Mutating a minibinder against a CHP02436-containing protein

A phenylalanine stands out from a helix of the target, a CHP02436-containing protein, in a site that mixes hydrophobic side chains with lysines and arginines. A 69-residue minibinder meets this site mainly through two helices. Every gain, loss and tie described here is a computed estimate rather than a measurement, as is every structure.

Target sequence: MRNEEPKKNDPLSEKSFLFSLRIIKLNRFLQDKHRDYVLSKQILRSGTAIGALIAEGKYAQSKADFLNKLTIALKEASETEYWIRILHASQYIDDTMYQSIYKDLDEILRLLISSTKTVKGSQK

Starting binder: SNAEQRRELFEDIIRALIAAKGIGYPFEKAVEEVYDEMDADEEGIELFLRLLSKHFDEDDVRRVEKVLR

Backbone model:
């Protein structure tokens, strides 16, 4: 039972994973409802990269490598926010969907900023 | 184009499943949640399972296979 070790108090990892599932669903919605394959491809890549980078950070061999993964994840989260705003402004997603997705992403952004500060602060 | 997009989706899903295992989330449940979005025919299922086997052991792959089939 190799999965008996997981830390249940890692909200950044959990929330970014769940966000990736939402982005996969959003990608299909954009293709089905709007026949959009350009914006949907962009947000699929950036939105799922956040959780992937955080998961890779768990296997970092140094503090510098870990910080680098978090920094890249933050850039991907910022890009994802841009695409979500574009989708909303273009009316591909309505206000309810936008607010729900943005709330999840904002929570991840705040956790990434906090985690980055903690890693940098350990160098004080 | 459709084939390229399917492969890219599968790769993104697999990266998410690796993250799921790291936090103890039931990764086969994650597959169930995005099953419709995978839009996988038999060839797609075979591709997905092959890609998945590079990261997951046989028991895990079989659990996912049951969800897909």
């Amino acid at each position: 039972m190799r999965n008996e070790e997981p830390k249940k108090n890692d909200p950044l990892s959990e929330k970014s994973f769940l966000f990736s599932l939402r982005i996969i669903k959003l990608n299909r919605f954009l293709q089905d409802k709007h026949r959009d394959y350009v914006l949907s491809k962009q947000i699929l890549r950036s939105g799922t990269a956040i959780g992937a980078l955080i998961a890779e950070g768990k296997y970092a061999q140094s503090k510098a490598d870990f910080l680098n993964k978090l920094t890249i994840a933050l850039k991907e989260a910022s890009e994802t926010e841009y695409w979500i705003r574009i989708l909303h402004a273009s009316q591909y997603i309505d206000d309810t969907m936008y607010q729900s997705i943005y709330k999840d992403l904002d929570e991840i952004l705040r956790l990434l900023i906090s985690s980055t500060k903690t890693v940098k602060g350990s160098q004080k | 184009s459709n084939a390229e997009q399917r492969r890219e989706l599968f790769e993104d899903i697999i990266r998410a499943l690796i993250a799921a295992k790291g936090i103890g989330y039931p990764f086969e449940k994650a597959v169930e949640e995005v099953y419709d979005e995978m839009d996988a025919d038999e060839e797609g299922i075979e591709l997905f399972l092959r890609l998945l086997s590079k990261h997951f052991d046989e028991d895990d792959v079989r659990r996912v296979e049951k969800v897909l089939r």

Each trial makes one mutation in the working design, the best binder so far. Only improvements are carried forward.

Q: Binder A20, in helix 1, rests against that phenylalanine, target F17. Is the predicted effect of A20→Y on affinity positive, negative or null?

A: Negative. The variant has no reliably modelled position on the target. A tyrosine ring probably needs more room than there is beside F17.

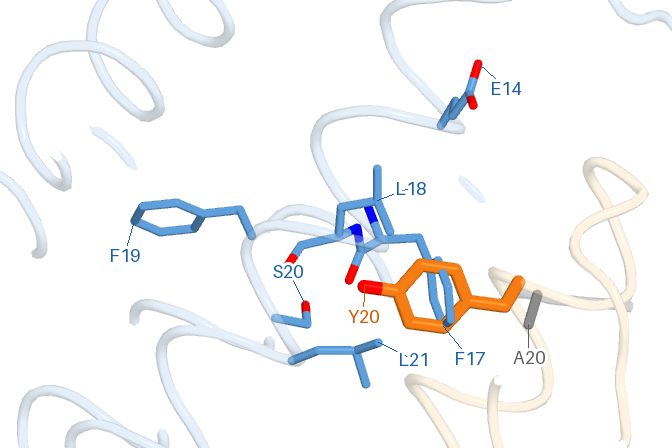
A20→Y overlaid on the earlier design's pose, with the old side chain gray, the new one orange and target residues, including F17 and L21, blue. These views use one predicted model apiece and draw its polar contacts as dashes; the discussion ignores those that don't recur across predictions.

Q: Binder D36, in helix 2, only grazes target R28. Is the D36→Q variant expected to bind worse?

A: Yes, worse, and its placement is uncertain. The aspartate may offer a longer-range attraction to the arginine, though so slight a contact explains little.

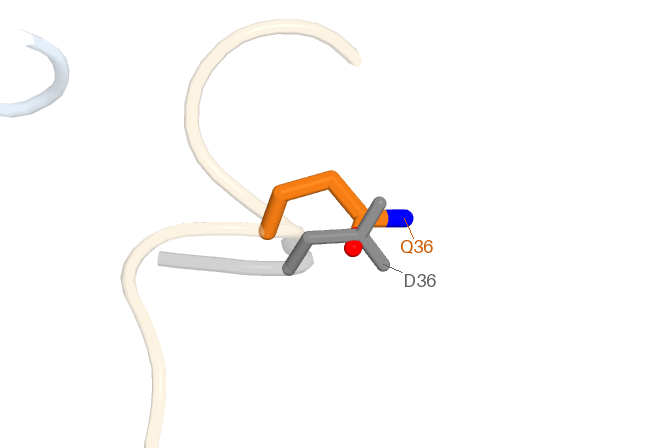
D36→Q overlaid on the earlier design's pose, with no target residue near enough to draw.

Q: Binder D39, in the loop after helix 2, lies against target R28 and forms a salt bridge with it. Pick the word for predicted binding after D39→Q: stronger or weaker?

A: Stronger, so Q39 joins the working design. The glutamine keeps the packing and hydrogen-bonds to R28, while binder E37 gains a backbone hydrogen bond with the same arginine. With target D32 nearby, a neutral amide may suit this spot better than an acid.

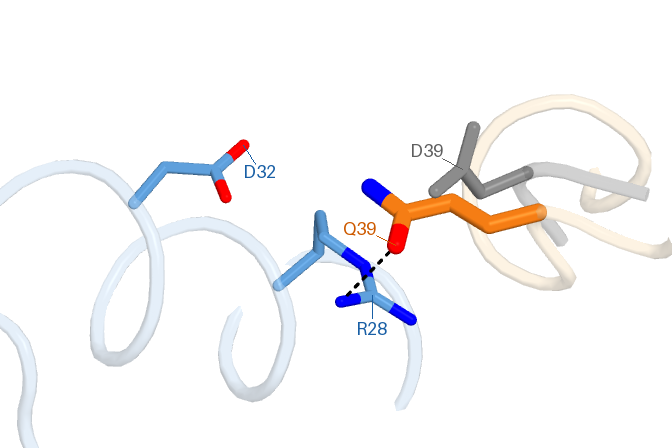
D39→Q beside target R28 and D32.

Q: Binder Q39 now holds target R28 by packing and a hydrogen bond. Could you say whether, after Q39→E, the binder is predicted to attach better?

A: No, far less well, and no convincing bound arrangement emerges. Glutamate has nearly the shape of glutamine, which points to charge as the problem. Both acids trail the amide here.

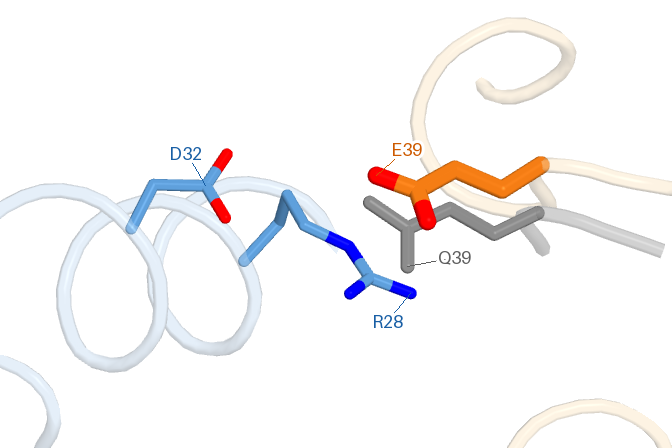
Q39→E beside target R28 and D32.

Q: Binder I13, in helix 1, presses against target I24. Were the binder to carry I13→L, how would it be expected to fare?

A: Likely far worse than the working design. The complex cannot be modelled with confidence. Leucine is similarly hydrophobic but branches farther from the backbone, so the fit may depend on isoleucine's shape.

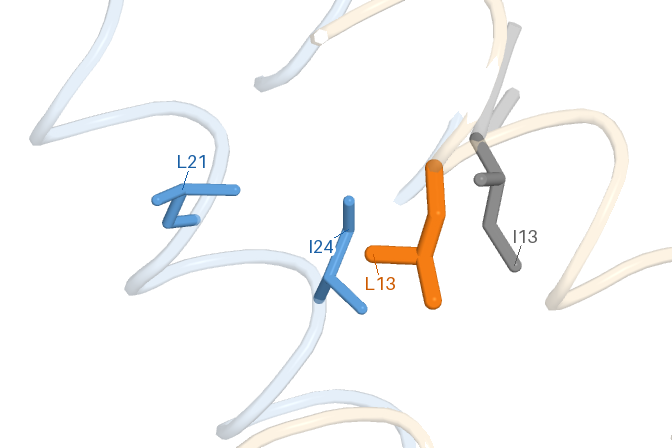
I13→L near target L21 and I24.

Q: Binder R15, in helix 1, lies across target T48 and A52. Would the R15→E variant outcompete the working design?

A: No, it is predicted to lose by a wide margin, with no dependable placement. A negative charge may be unwelcome here, although the old contacts do not show why.

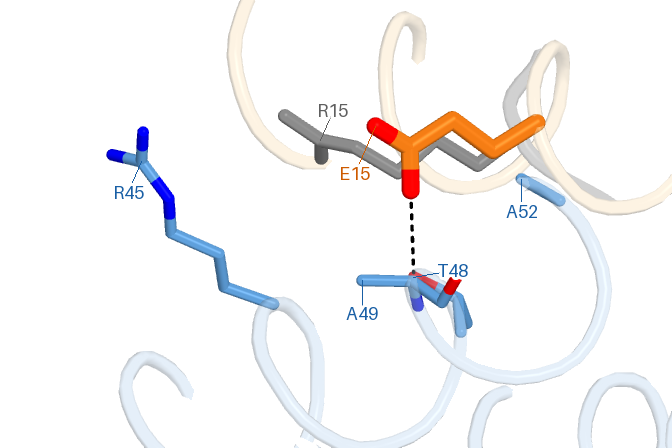
R15→E near target R45, T48, A49 and A52.

Q: Binder E8, in helix 1, forms a salt bridge with target K41. Is the computed effect of E8→T on affinity positive, negative or null?

A: Negative. Threonine makes no lasting contact, and elsewhere binder R15 loses target T48 and binder I18 loses target A52. The charge pair probably helps seat the whole helix.

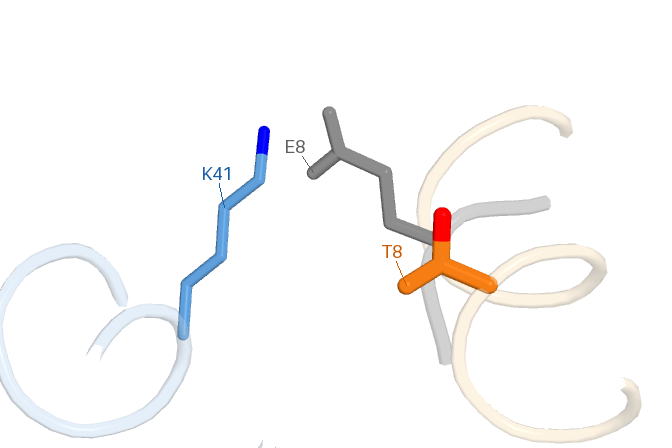
E8→T beside target K41.

Q: Binder A30, in helix 2, touches target F17. Is the A30→S variant predicted to bind worse?

A: Yes, far worse, and where it sits becomes unclear. The likely cost is a hydroxyl pressed against a hydrophobic ring, and serine also favors helices less than alanine does.

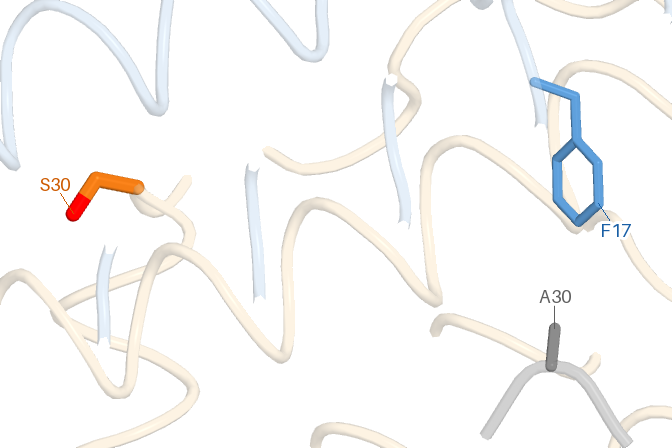
A30→S overlaid on the earlier design's pose, beside target F17.

Q: Binder F27, in helix 2, has no consistent contact with the target. Which word fits predicted binding after F27→P: stronger or weaker?

A: Stronger, by a large margin, and P27 is kept. Proline makes no consistent contact either, so the contacts do not explain the gain. Proline often suits the start of a helix and may steady the binder's own fold here.

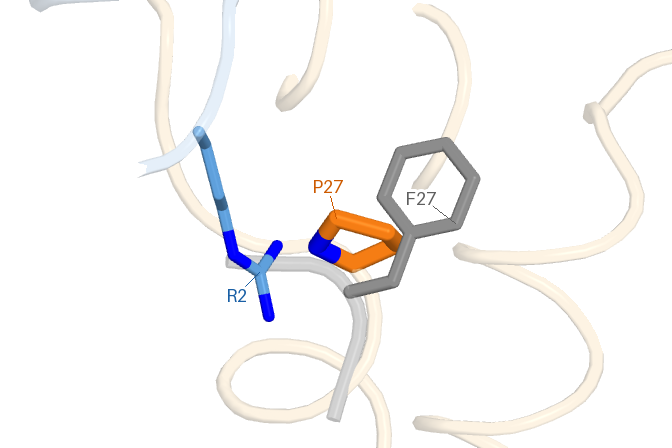
F27→P with target R2.

Q: Binder Y25, in the loop between helices 1 and 2, leans on target F17. Could you say whether the modelled binder attaches better after Y25→Q?

A: No, about as before, so Y25 stays. Glutamine also lies against F17, suggesting that this contact does not require an aromatic ring.

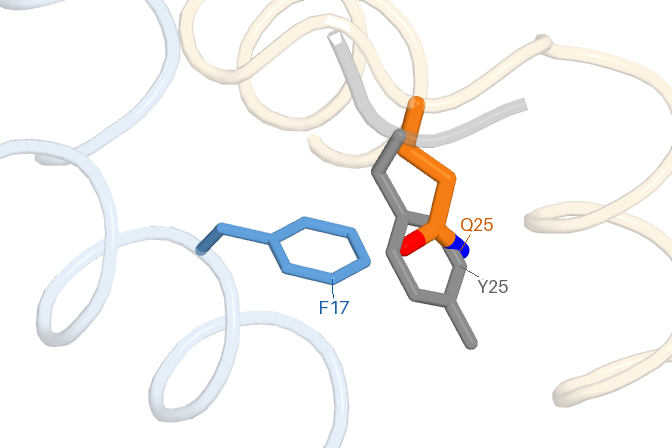
Y25→Q beside target F17.

Q: Binder D12, in helix 1, sits against target L44 and T48. Were the binder to carry D12→A, how would its predicted binding compare?

A: Likely better than the working design's, and A12 is carried forward. Alanine touches the same two residues. Binder Q5 and E8 gain packing against target Y37 and K41 respectively, and binder R15 gains a hydrogen bond to target T48. Replacing a charge beside leucine with a methyl group probably lets the helix settle more snugly.

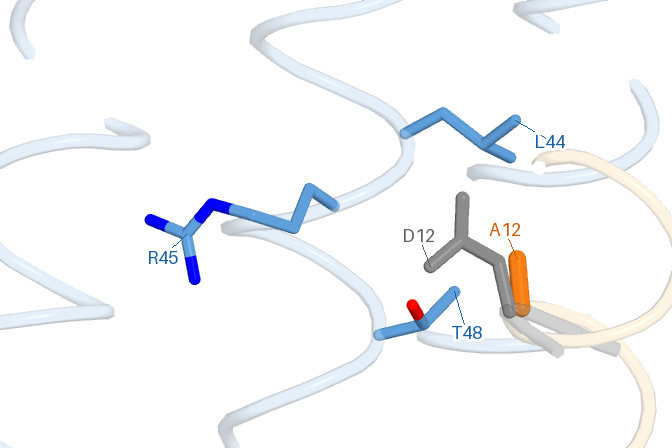
D12→A near target L44, R45 and T48.

Q: Binder Q5, early in helix 1, rests on target Y37. Would the Q5→G variant outcompete the working design?

A: Plausibly not; the predictions are evenly matched, and Q5 stays. Glycine has no regular partner on the target, so the Y37 contact seems to add little.

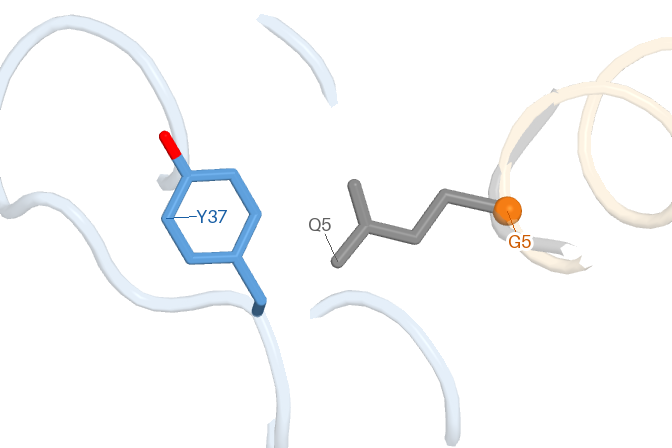
Q5→G beside target Y37.

Q: Binder E37, in helix 2, lies against target I24, K25 and R28, with a salt bridge to K25 and a backbone hydrogen bond to R28. Is the predicted effect of E37→D on affinity positive, negative or null?

A: Roughly null, so E37 remains. The shorter aspartate gives up packing against K25 and R28 but keeps the I24 contact, the salt bridge and the hydrogen bond. Those may be the interactions that count.

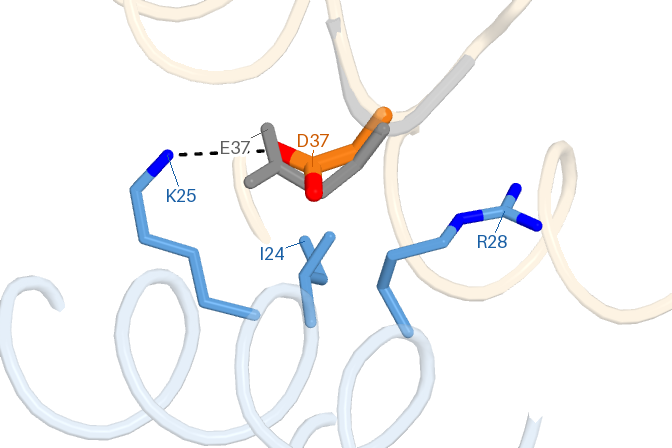
E37→D near target I24, K25 and R28.

Q: Binder R15 now spans target R45, T48, A49 and A52 and hydrogen-bonds to T48. Is the R15→A variant expected to bind worse?

A: No, about equally, and R15 stays. Alanine touches only T48, so arginine's broad reach appears dispensable. The earlier loss with glutamate probably reflects the added acid more than the missing arginine.

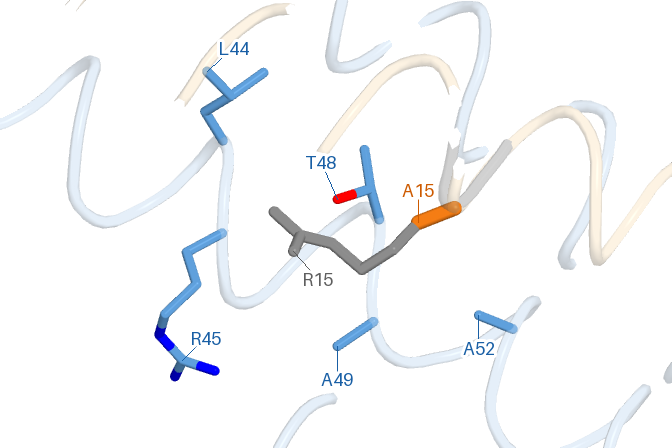
R15→A near target L44, R45, T48, A49 and A52.

Q: Binder Q5 still meets target Y37. Pick the word for computed binding after Q5→A: stronger or weaker?

A: Neither; about equal, and the working design is unchanged. Alanine loses the contact just as glycine does. Since the two differ greatly in helix preference, this position seems undemanding.

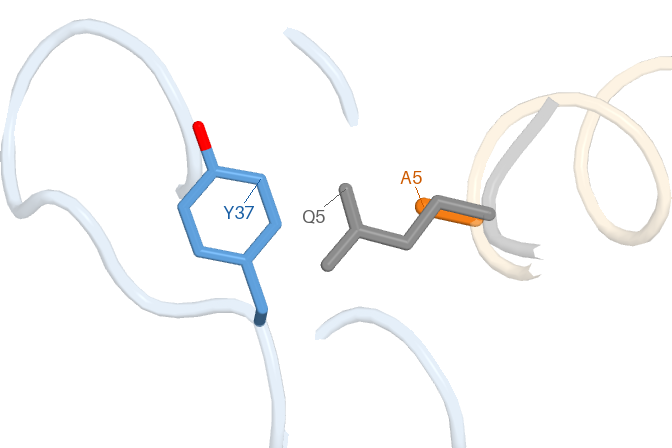
Q5→A beside target Y37.

Q: Binder R15 still covers target R45, T48, A49 and A52. Could you say whether, after R15→P, the binder is expected to attach better?

A: No, it is predicted to attach less well. Proline touches only T48, and binder E37 loses its packing against target I24. Alanine manages with the same local contact, so the likely cause is proline distorting the middle of helix 1.

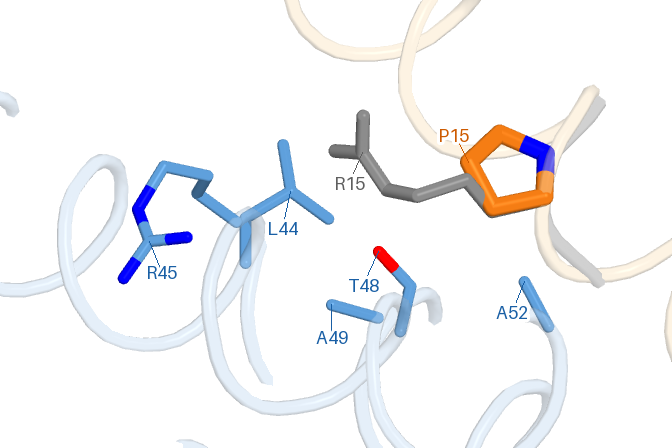
R15→P near target L44, R45, T48, A49 and A52.

Q: Binder A16, in helix 1, lightly brushes target F17, S20, L21 and I24. Were the binder to carry A16→N, how would it fare in the predictions?

A: Likely far worse than the working design. Asparagine hydrogen-bonds to the backbone of target F17 and presses on F17 and S20. However, binder R15, I18 and A19 lose their packing against target T48, A52 and F17 respectively. The larger side chain probably wedges the surfaces apart, costing more than its hydrogen bond returns.

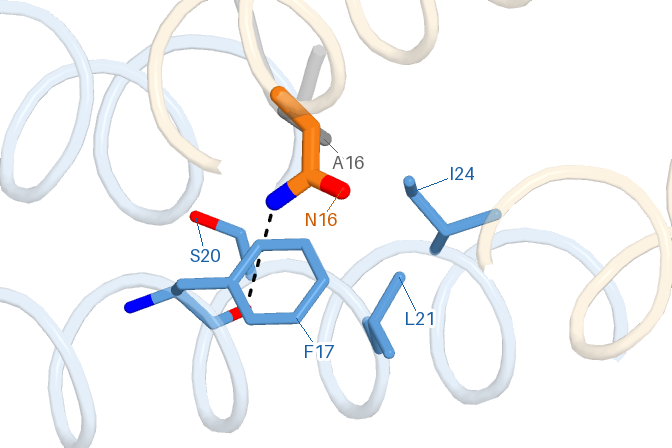
A16→N near target F17, S20, L21 and I24.

The best design overall carries D12→A, F27→P and D39→Q, and is predicted to bind far better than the starting binder.

Final binder: SNAEQRRELFEAIIRALIAAKGIGYPPEKAVEEVYDEMQADEEGIELFLRLLSKHFDEDDVRRVEKVLR

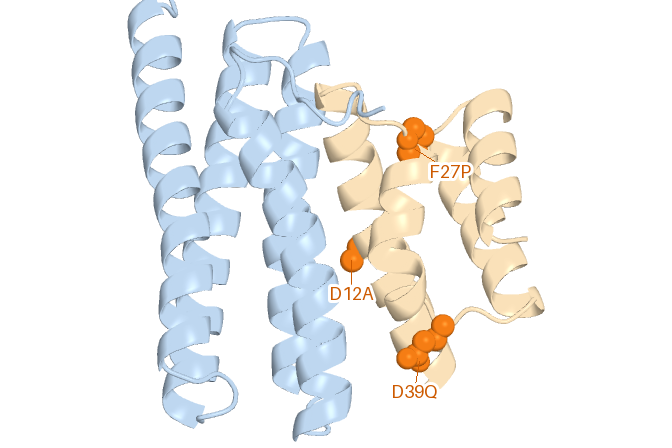
The final complex, with the target pale blue, the binder pale orange and the mutated side chains A12, P27 and Q39 as orange spheres.

The predictions favor a close, largely nonpolar fit around target F17, L21 and I24. Alanine is preferred at binder positions 16, 20 and 30 over the bulkier or more polar replacements tried, and isoleucine is preferred to leucine at 13. Binder A19, I23 and V34 also line this patch but are untested. Against target L44 and T48, binder position 12 does better with alanine than with aspartate.

Charge needs careful placement. The predictions favor glutamate at binder position 8 for target K41, accept either acid at 37 for target K25, and prefer aspartate to glutamine at 36. At 39 they favor neutral glutamine, even though it faces target R28. Binder positions 5 and 25 tolerate the mutations tried, and 15 takes arginine or alanine. Proline is favored at 27, near the start of helix 2. What the predictions warn against is proline or glutamate at 15, an acid at 39, and added bulk or polarity at the alanines facing target F17.